# Fitting an antibody to a YCII-related domain

A tyrosine sits on a helix crowded with charged side chains, the one aromatic ring in the site we are looking at. Our target is a YCII-related domain-containing protein from an unclassified Amycolatopsis, and our binder is an antibody Fv.

Target sequence: MRYLLTLHMNPTLWGTLTDDQKNAVYEGHGDFIKLVTETGEMVETKALAEPATTKTVQVKDGVAQTKTGGYVESEAFLCGYYVVDVESEDRAVELAAKIPDAQYTAVEVRQVVHEG

Starting design: VH: DVQLQESGPSLVKPSQTLSLTCSVTGDSITRLQWSWIRKFPGNRLEYMGYVDYSGSTDYNPSLKSRISITRDTSKNQYYLDLNSVTTEDTATYYCANQFMGYWGQGTLVTVSA VL: DIVLTQSPATLSVTPGNSVSLSCRASQSVYPFLHWYQQKSHESPRLLIKFTDVRNSGIPSRFSGSGSGTDFTLSINSVETEDFGMYFCQQSAYDPYTFGGGTKLEIK

Backbone model:
């Protein structure tokens, strides 16, 4: 079963971290990638551009409207993700807890369906 | 205590293939990205490409079909092949884990007839 | 390709004084901008990653800042060991690219 693990950045919280804490986050992602690659559970991971570059598009009365920023306002922003292939939802949750972002913001766990 | 070490020939003739090995100790090449970078005479650095945690590669388009980066996870080594070299490929070649901040010593490869 | 323009090409400084090195990108790469030091006959050394995060073991006199296309490496109270080449590098867009470098030399 495949799960999307979404990572979130809180710029205010990130600004309170020391360089050692920030470096531990980067090392922790390296450690997590090694773990899930060696267990065969990794499908992919990507980092996203900073949230300020987000475009939201809606079509109203047949006219495309574009705004800068996310659809929903939040102090924490999607900044990256993992896709993992695991035996159970419990395993997906266990893996999410090992991602460094879970200590500072949160990791959302959502099952991937209709994979084609 | 991560260490990277380049090895291979220091002299290659034009039209031949330049082949280098990067040996990694103290970390696994299944962590993040593992790269090849070169420094030309005149201090210009060029990012050549990487192999990532999945074994997928990404190459600088300027090197197009001339470059191949491969790995052997059982030896914890990754490799550079650059074919059809010219004198313009003379440079110091580095292997690096850029996101972790570890670089090899570099090896000078001279392309000369 | 993203062009990184470093200025000045050479910066002469008396030890103990502070300096700032500039890197300008042809389009926004924030926060994926990193700084390296390279001394003669040595490999590059990562100083600052992701605009403003000091790598482990890097002295506190080094700091980074920037946004959008404009980035700065600051060195407070330059020491004699700091002389050498400084490069910025972006990892936002493929291919990753380096700046042309700034040489920091004794005045």
């Amino acid at each position: 079963m495949r799960y999307l693990l979404t990572l979130h950045m809180n710029p205010t919280l990130w600004g309170t971290l020391t360089d050692d804490q920030k470096n531990a986050v980067y090392e922790g992602h390296g450690d997590f990638i090694k773990l899930v690659t060696e267990t065969g559970e990794m499908v992919e991971t990507k980092a996203l551009a900073e949230p300020a570059t987000t475009k939201t598009v809606q079509v109203k009365d047949g006219v495309a409207q574009t705004k800068t920023g996310g659809y929903v306002e939040s102090e924490a922003f999607l900044c990256g993700y993992y896709v993992v292939d695991v035996e159970s939802e419990d395993r997906a949750v266990e893996l999410a807890a090992k991602i460094p972002d879970a200590q500072y913001t949160a990791v959302e766990v959502r099952q991937v369906v209709h994979e084609g | 205590d991560v260490q990277l070490q380049e090895s291979g020939p220091s002299l290659v003739k034009p039209s031949q293939t330049l082949s280098l090995t990067c040996s990694v100790t103290g970390d696994s090449i299944t962590r993040l990205q593992w790269s090849w970078i070169r420094k030309f005479p005149g201090n210009r650095l060029e990012y050549m490409g990487y192999v990532d945690y999945s074994g997928s590669t990404d190459y600088n388009p300027s090197l197009k079909s001339r470059i191949s980066i491969t790995r052997d996870t059982s030896k914890n080594q990754y490799y550079l092949d650059l074919n059809s070299v010219t004198t313009e490929d003379t440079a110091t070649y580095y292997c690096a884990n850029q996101f972790m901040g570890y670089w090899g010593q570099g090896t000078l490869v001279t392309v000369s007839a | 390709d993203i062009v990184l323009t470093q200025s000045p090409a050479t910066l002469s400084v008396t030890p103990g004084n502070s300096v700032s090195l500039s890197c300008r990108a042809s389009q926004s790469v924030y926060p994926f901008l990193h700084w390296y030091q390279q001394k003669s006959h040595e490999s590059p050394r990562l100083l600052i990653k992701f605009t403003d995060v000091r790598n482990s073991g890097i002295p506190s006199r080094f700091s980074g800042s920037g946004s959008g296309t404009d980035f700065t490496l600051s060195i407070n109270s330059v020491e004699t060991e700091d002389f050498g080449m400084y490069f910025c590098q972006q990892s936002a867009y493929d291919p990753y690219t380096f700046g042309g470098g700034t040489k920091l030399e004794i005045k």

Every structure and binding effect you will meet here is computed, and none is measured. HC and LC mark the antibody's heavy and light chains, each numbered sequentially; unprefixed contact partners belong to the target.

That tyrosine is the target's Y26. The LC covers it and the nearby D19, K22 and N23, and also reaches E50 in a loop. The HC lies farther along the helix, from E27 to T37, and extends to T45 on a strand. Each step mutates the reference, our best design so far.

## 1. HC L32R

We begin in CDR-H1, where HC L32 rests against G30 and I33 on the target helix. Arginine here is disfavored by the calculation. The complex no longer has a reliable predicted arrangement. One possibility is that the new positive charge sits poorly beside HC R31.

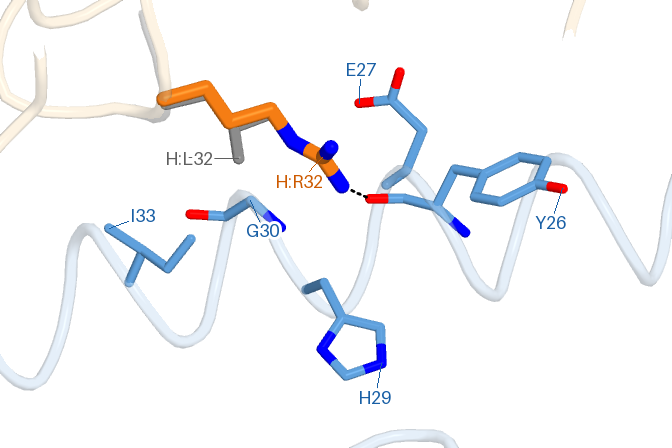
HC L32R near target E27, G30 and I33, with the old side chain gray, the new one orange and target residues blue. Dashes in these pictures mark polar contacts in a single prediction; the text follows the consensus of the predictions, so the two can differ.

## 2. HC L32I

Now the same leucine, against G30 and I33, becomes its isomer. The calculation is indifferent, and we keep leucine. Isoleucine only grazes those residues, so a snug fit here seems to matter little.

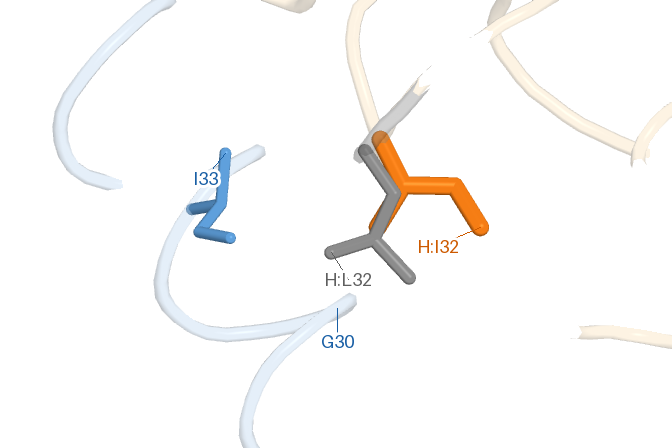
HC L32I with target G30 and I33.

## 3. HC L32F + HC Y53H

HC L32 trades its contact surface at G30 and I33 for a ring. In CDR-H2, histidine replaces HC Y53, which lies against I33, M42 and T45 and hydrogen-bonds to the T45 backbone. The pair comes out about level, and the reference stays. Phenylalanine adds H29 to its contacts, while histidine keeps I33 and M42 but loses T45. A gain may be offsetting a loss.

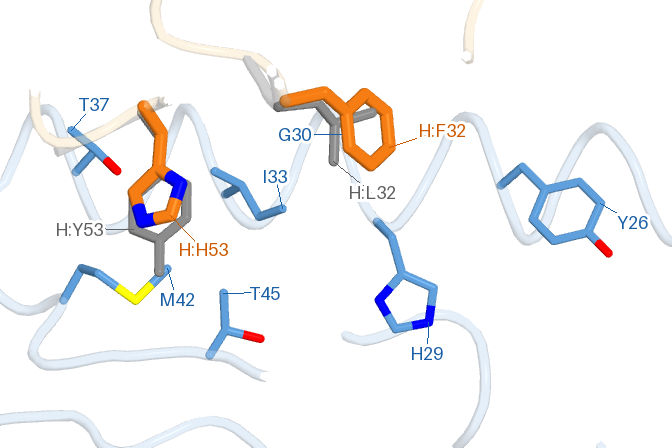
HC L32F + HC Y53H with target H29, G30, I33, M42 and T45.

## 4. HC R31E

HC R31 forms salt bridges with E27 and D31 and leans on G30 and K34. The calculation disfavors reversing its charge. Glutamate still touches K34, but it loses those bridges and sits near E38, where repulsion is likely. HC S28, T30 and M100 also lose contacts, and new bridges from HC D27 to K34 and LC D52 to K22 apparently cannot compensate.

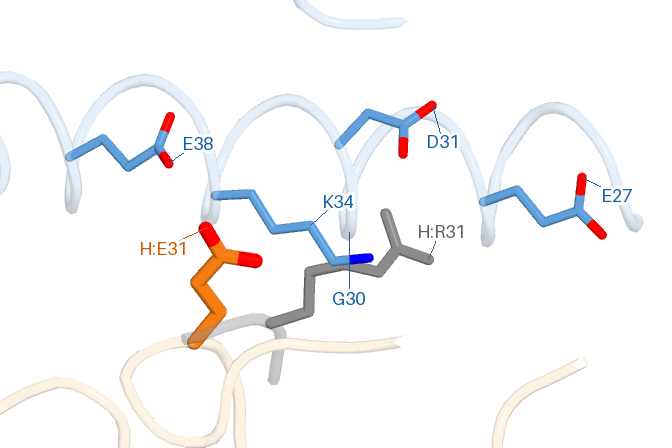
HC R31E with target E27, D31, K34 and E38.

## 5. HC L32G + HC G101Q

Here we remove the side chain touching G30 and I33, and add one at HC G101, a CDR-H3 residue with no steady target contact. This is strongly disfavored, with no dependable placement of the antibody. Lost packing or a disturbed CDR-H3 could be responsible.

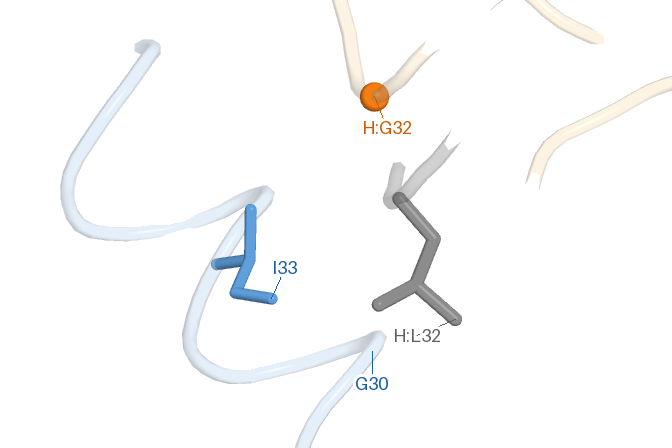
HC L32G with target G30 and I33.

## 6. HC R31L + LC K49S + LC V53Q

HC R31 is our bridge to E27 and D31. The framework residue LC K49 hydrogen-bonds to N23 and touches Y26, while LC V53 nestles against K22 and Y26. Changing them together is heavily disfavored by the calculation. The binding geometry becomes uncertain, perhaps because both chains give up contacts at once.

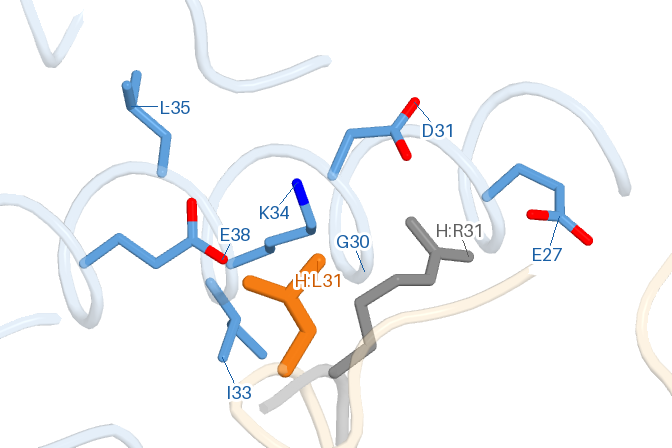
HC R31L, overlaid on the reference pose, with target E27, D31 and K34.

## 7. HC R31F + HC Y53M + LC F50Y

These mutations replace the arginine at E27 and D31, the tyrosine at I33, M42 and T45, and LC F50, which lies against Y26. The calculation disfavors the set. HC F31 turns to K34, T37 and E38, HC M53 retains only I33, and LC Y50 stays on Y26. HC D27 gains a bridge to K34, but neighboring CDR-H1 contacts slip. The losses on the HC side are a plausible cause.

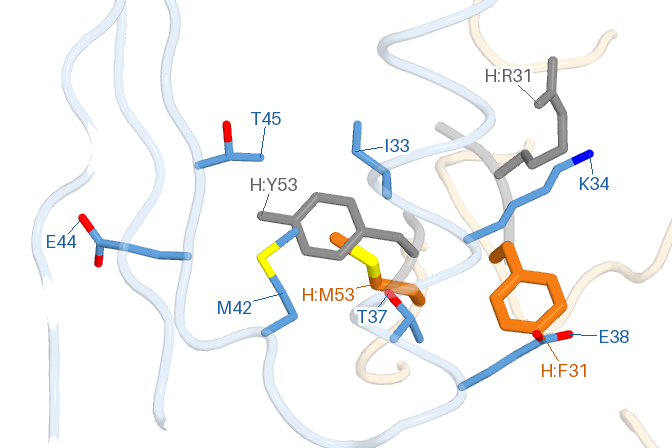
HC R31F + HC Y53M with target I33, K34, T37, E38, M42 and T45.

## 8. HC T30L + HC R31G + LC Y30R

HC T30 touches T37, HC R31 bridges to E27 and D31, and LC Y30, in CDR-L1, rests on E50. This combination is favored by the calculation and becomes the reference.

HC L30 spans T37 and E38, while HC G31 merely brushes I33 and K34. LC R30 adds a salt bridge to the acidic E50. Elsewhere, HC D27 pairs with K34, HC Y53 reaches E44, and LC P31 meets E50. Charge pairing and broader packing may outweigh the lost bridges, though we cannot credit any single mutation.

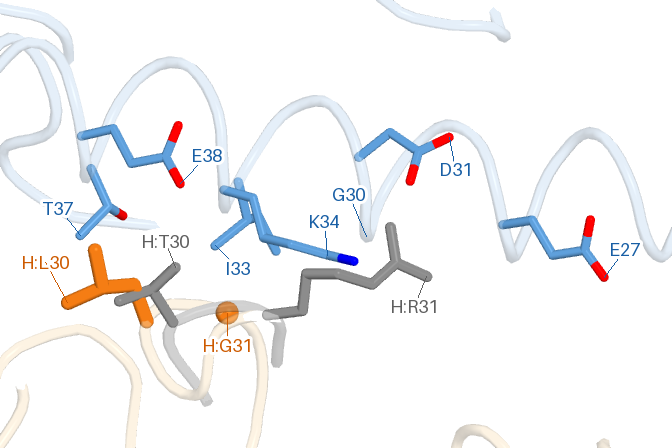
HC T30L + HC R31G with target E27, D31, K34, T37 and E38.

## 9. LC F32Y + LC K49D + LC F50L

On the light chain, LC F32 skims A47, LC K49 hydrogen-bonds to N23, and LC F50 covers Y26. The variant is disfavored by a wide margin and yields no trustworthy complex. Losing the ring against Y26 could hurt, as could bringing an acid toward a helix that carries D19 and E27.

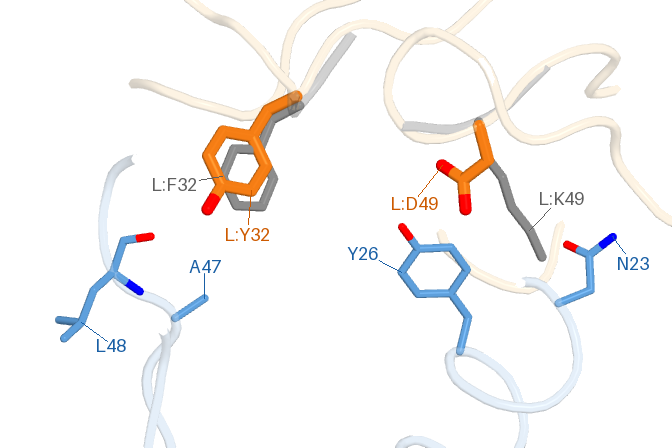
LC F32Y + LC K49D, overlaid on the reference pose, with target N23, Y26 and A47.

## 10. HC D27L + HC G31A + LC R54G

HC D27 pairs with K34, and HC G31 lightly touches I33 and K34. LC R54 bridges to D19 and hydrogen-bonds through its backbone to N23. The calculation strongly disfavors these replacements and cannot place the antibody with confidence. Removing charge pairs at opposite ends of the helix is a likely cause, although the added methyl may contribute.

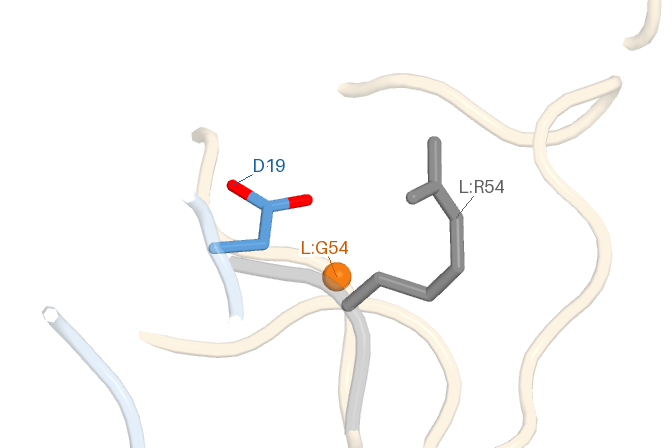
LC R54G with target D19.

## 11. LC K49L + LC V53D

Leucine replaces the lysine bonded to N23, and aspartate replaces the valine against K22 and Y26. The result is sharply disfavored, with no settled binding mode. Aspartate might seem a partner for K22, but it also puts a charge beside the Y26 ring and near D19, which may be costly.

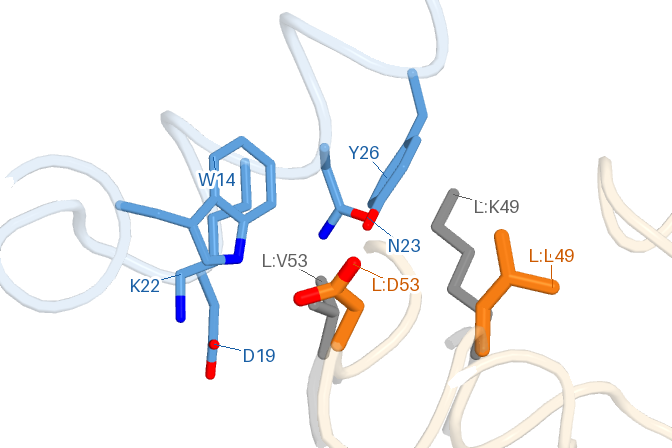
LC K49L + LC V53D, overlaid on the reference pose, with target D19, K22, N23 and Y26.

## 12. HC L32R

We return to the mutation of step 1, in a reference where HC L32 rests on G30. This time the calculation favors it, and we carry it forward.

Arginine hydrogen-bonds to the G30 backbone and bridges to D31, while lying against the like-charged K34. The backbones of HC S28 and L30 gain hydrogen bonds to K34, and HC Y53 lets go of E44. Why the reversal? Probably HC R31G has freed both space and D31 for a new arginine. The same mutation can fare very differently once its neighbors change.

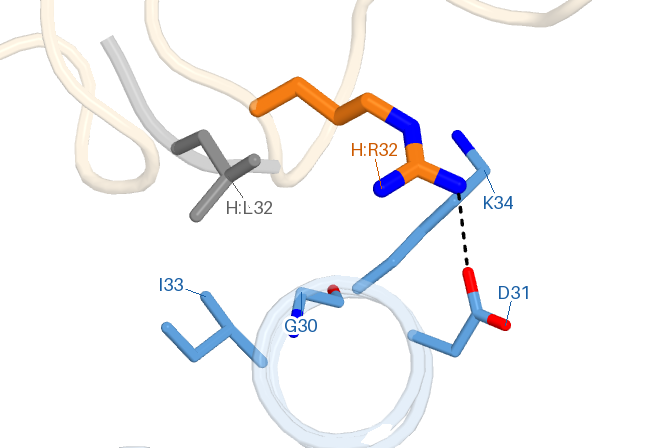
HC L32R with target G30, D31, I33 and K34.

## 13. HC unchanged, LC K49S

Now we shorten LC K49, the hydrogen-bond partner of N23, on its own. The change is neither favored nor disfavored, so lysine stays. Serine hardly reaches N23, and LC V53 loses Y26. Those contacts appear dispensable in this design.

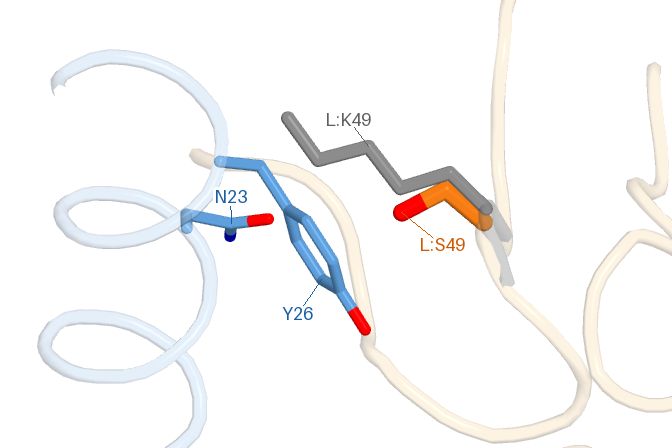
LC K49S with target N23 and Y26.

## 14. HC R32G + LC R30Y

HC R32 engages G30, D31 and K34, and LC R30 bridges to E50. Replacing both arginines is disfavored by the calculation. Glycine just grazes I33, and tyrosine touches E50 without a charge pair. HC Y53 regains E44, but the backbone bonds to K34 vanish and LC P31 leaves E50. The lost polar contacts probably explain the drop.

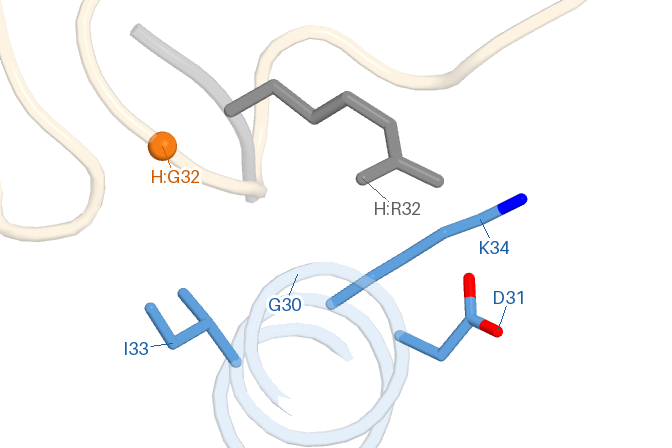
HC R32G with target G30, D31, I33 and K34.

## 15. HC Y53R + LC R30K + LC V53I

We swap the tyrosine at I33, M42 and T45, the arginine at E50, and the valine at K22 and Y26. The calculation comes down heavily against this set, leaving the pose unresolved. Arginine may suit the greasy I33 and M42 patch poorly, but the conservative-looking LC mutations could also be at fault.

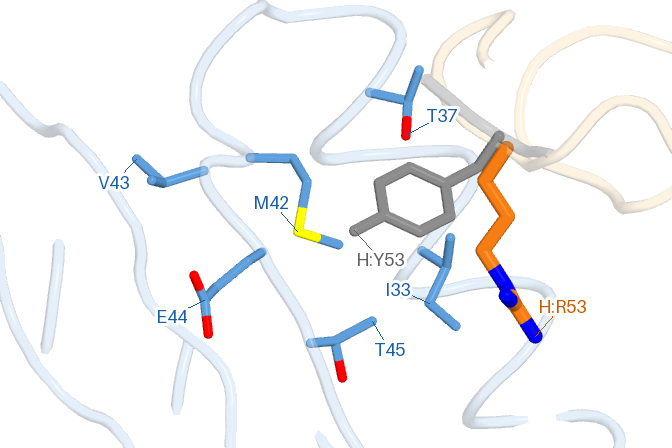
HC Y53R with target I33, M42 and T45.

## 16. HC R32G + LC R30K

Again glycine replaces the arginine at G30, D31 and K34, now with lysine replacing the arginine at E50. This pair is strongly disfavored. HC G32 only brushes I33 and the backbone bonds to K34 disappear, although LC K49 regains Y26. LC K30 touches E50 but forms no salt bridge, so positive charge alone seems insufficient. The contacts do not explain why lysine fares worse than tyrosine did in step 14.

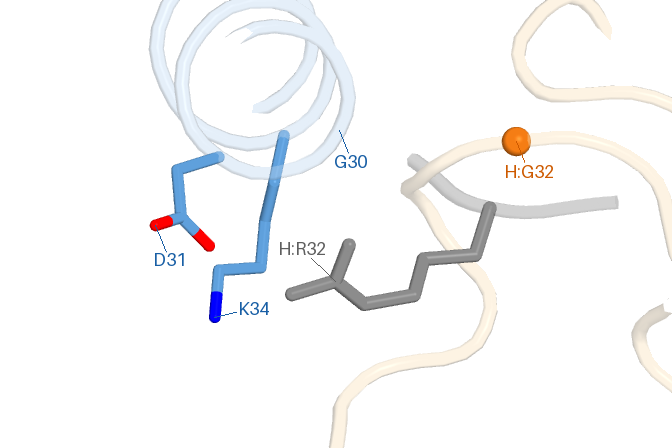
HC R32G with target G30, D31 and K34.

## 17. LC K49S + LC N55K

LC K49 hydrogen-bonds to N23, which LC N55 only just reaches. Together, their mutations are favored by the calculation, giving us a new reference.

LC S49 stays at the fringe of N23, while LC K55 takes over the hydrogen bond and bridges to E27. LC V53 loses Y26, and LC R54 loses its packing against D19 but keeps the salt bridge. Since LC K49S alone was neutral, the new lysine probably supplies the gain, though it may need the room that serine leaves.

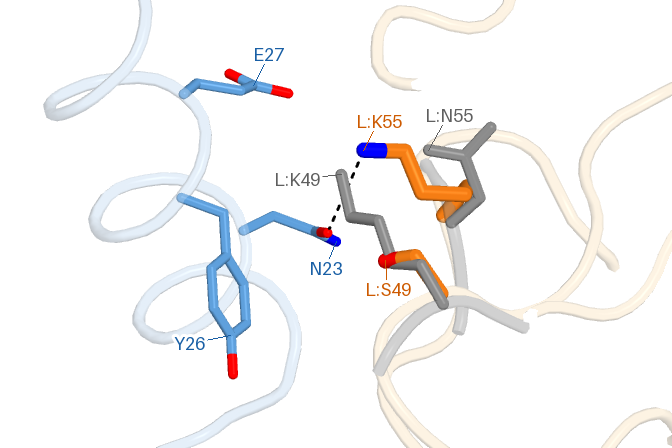
LC K49S + LC N55K with target N23, Y26 and E27.

## What this target asks of a binder

Our best design carries HC T30L + R31G + L32R and LC Y30R + K49S + N55K. The calculation strongly favors it over the start and predicts its interface with confidence.

Final design: VH: DVQLQESGPSLVKPSQTLSLTCSVTGDSILGRQWSWIRKFPGNRLEYMGYVDYSGSTDYNPSLKSRISITRDTSKNQYYLDLNSVTTEDTATYYCANQFMGYWGQGTLVTVSA VL: DIVLTQSPATLSVTPGNSVSLSCRASQSVRPFLHWYQQKSHESPRLLISFTDVRKSGIPSRFSGSGSGTDFTLSINSVETEDFGMYFCQQSAYDPYTFGGGTKLEIK

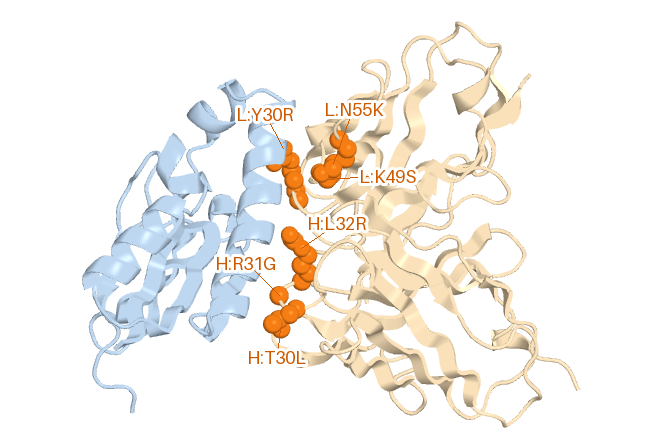
The final complex, with the target pale blue, the binder pale orange and side chains that differ from the start as orange spheres.

The predictions favor well-placed positive side chains facing the target's acids: HC R32 at D31, LC R30 at E50, LC R54 at D19 and LC K55 at E27. The target's K34 takes the opposite treatment, with an acid at HC 27 and backbone hydrogen bonds from CDR-H1.

Around these charges, the favored design keeps aromatic and aliphatic surfaces. HC Y53 covers I33, M42 and T45, LC F50 meets Y26, HC L30 spans T37 and E38, and LC V53 rests on K22. Several of these roles are inferred only from combined mutations.

The predictions argue against an acid at HC 31, arginines at both HC 31 and 32, and glycine at HC 32. They also suggest caution with acids at LC 49 or 53 and with lysine at LC 30. What they favor is a charge with the reach and the room to meet its partner.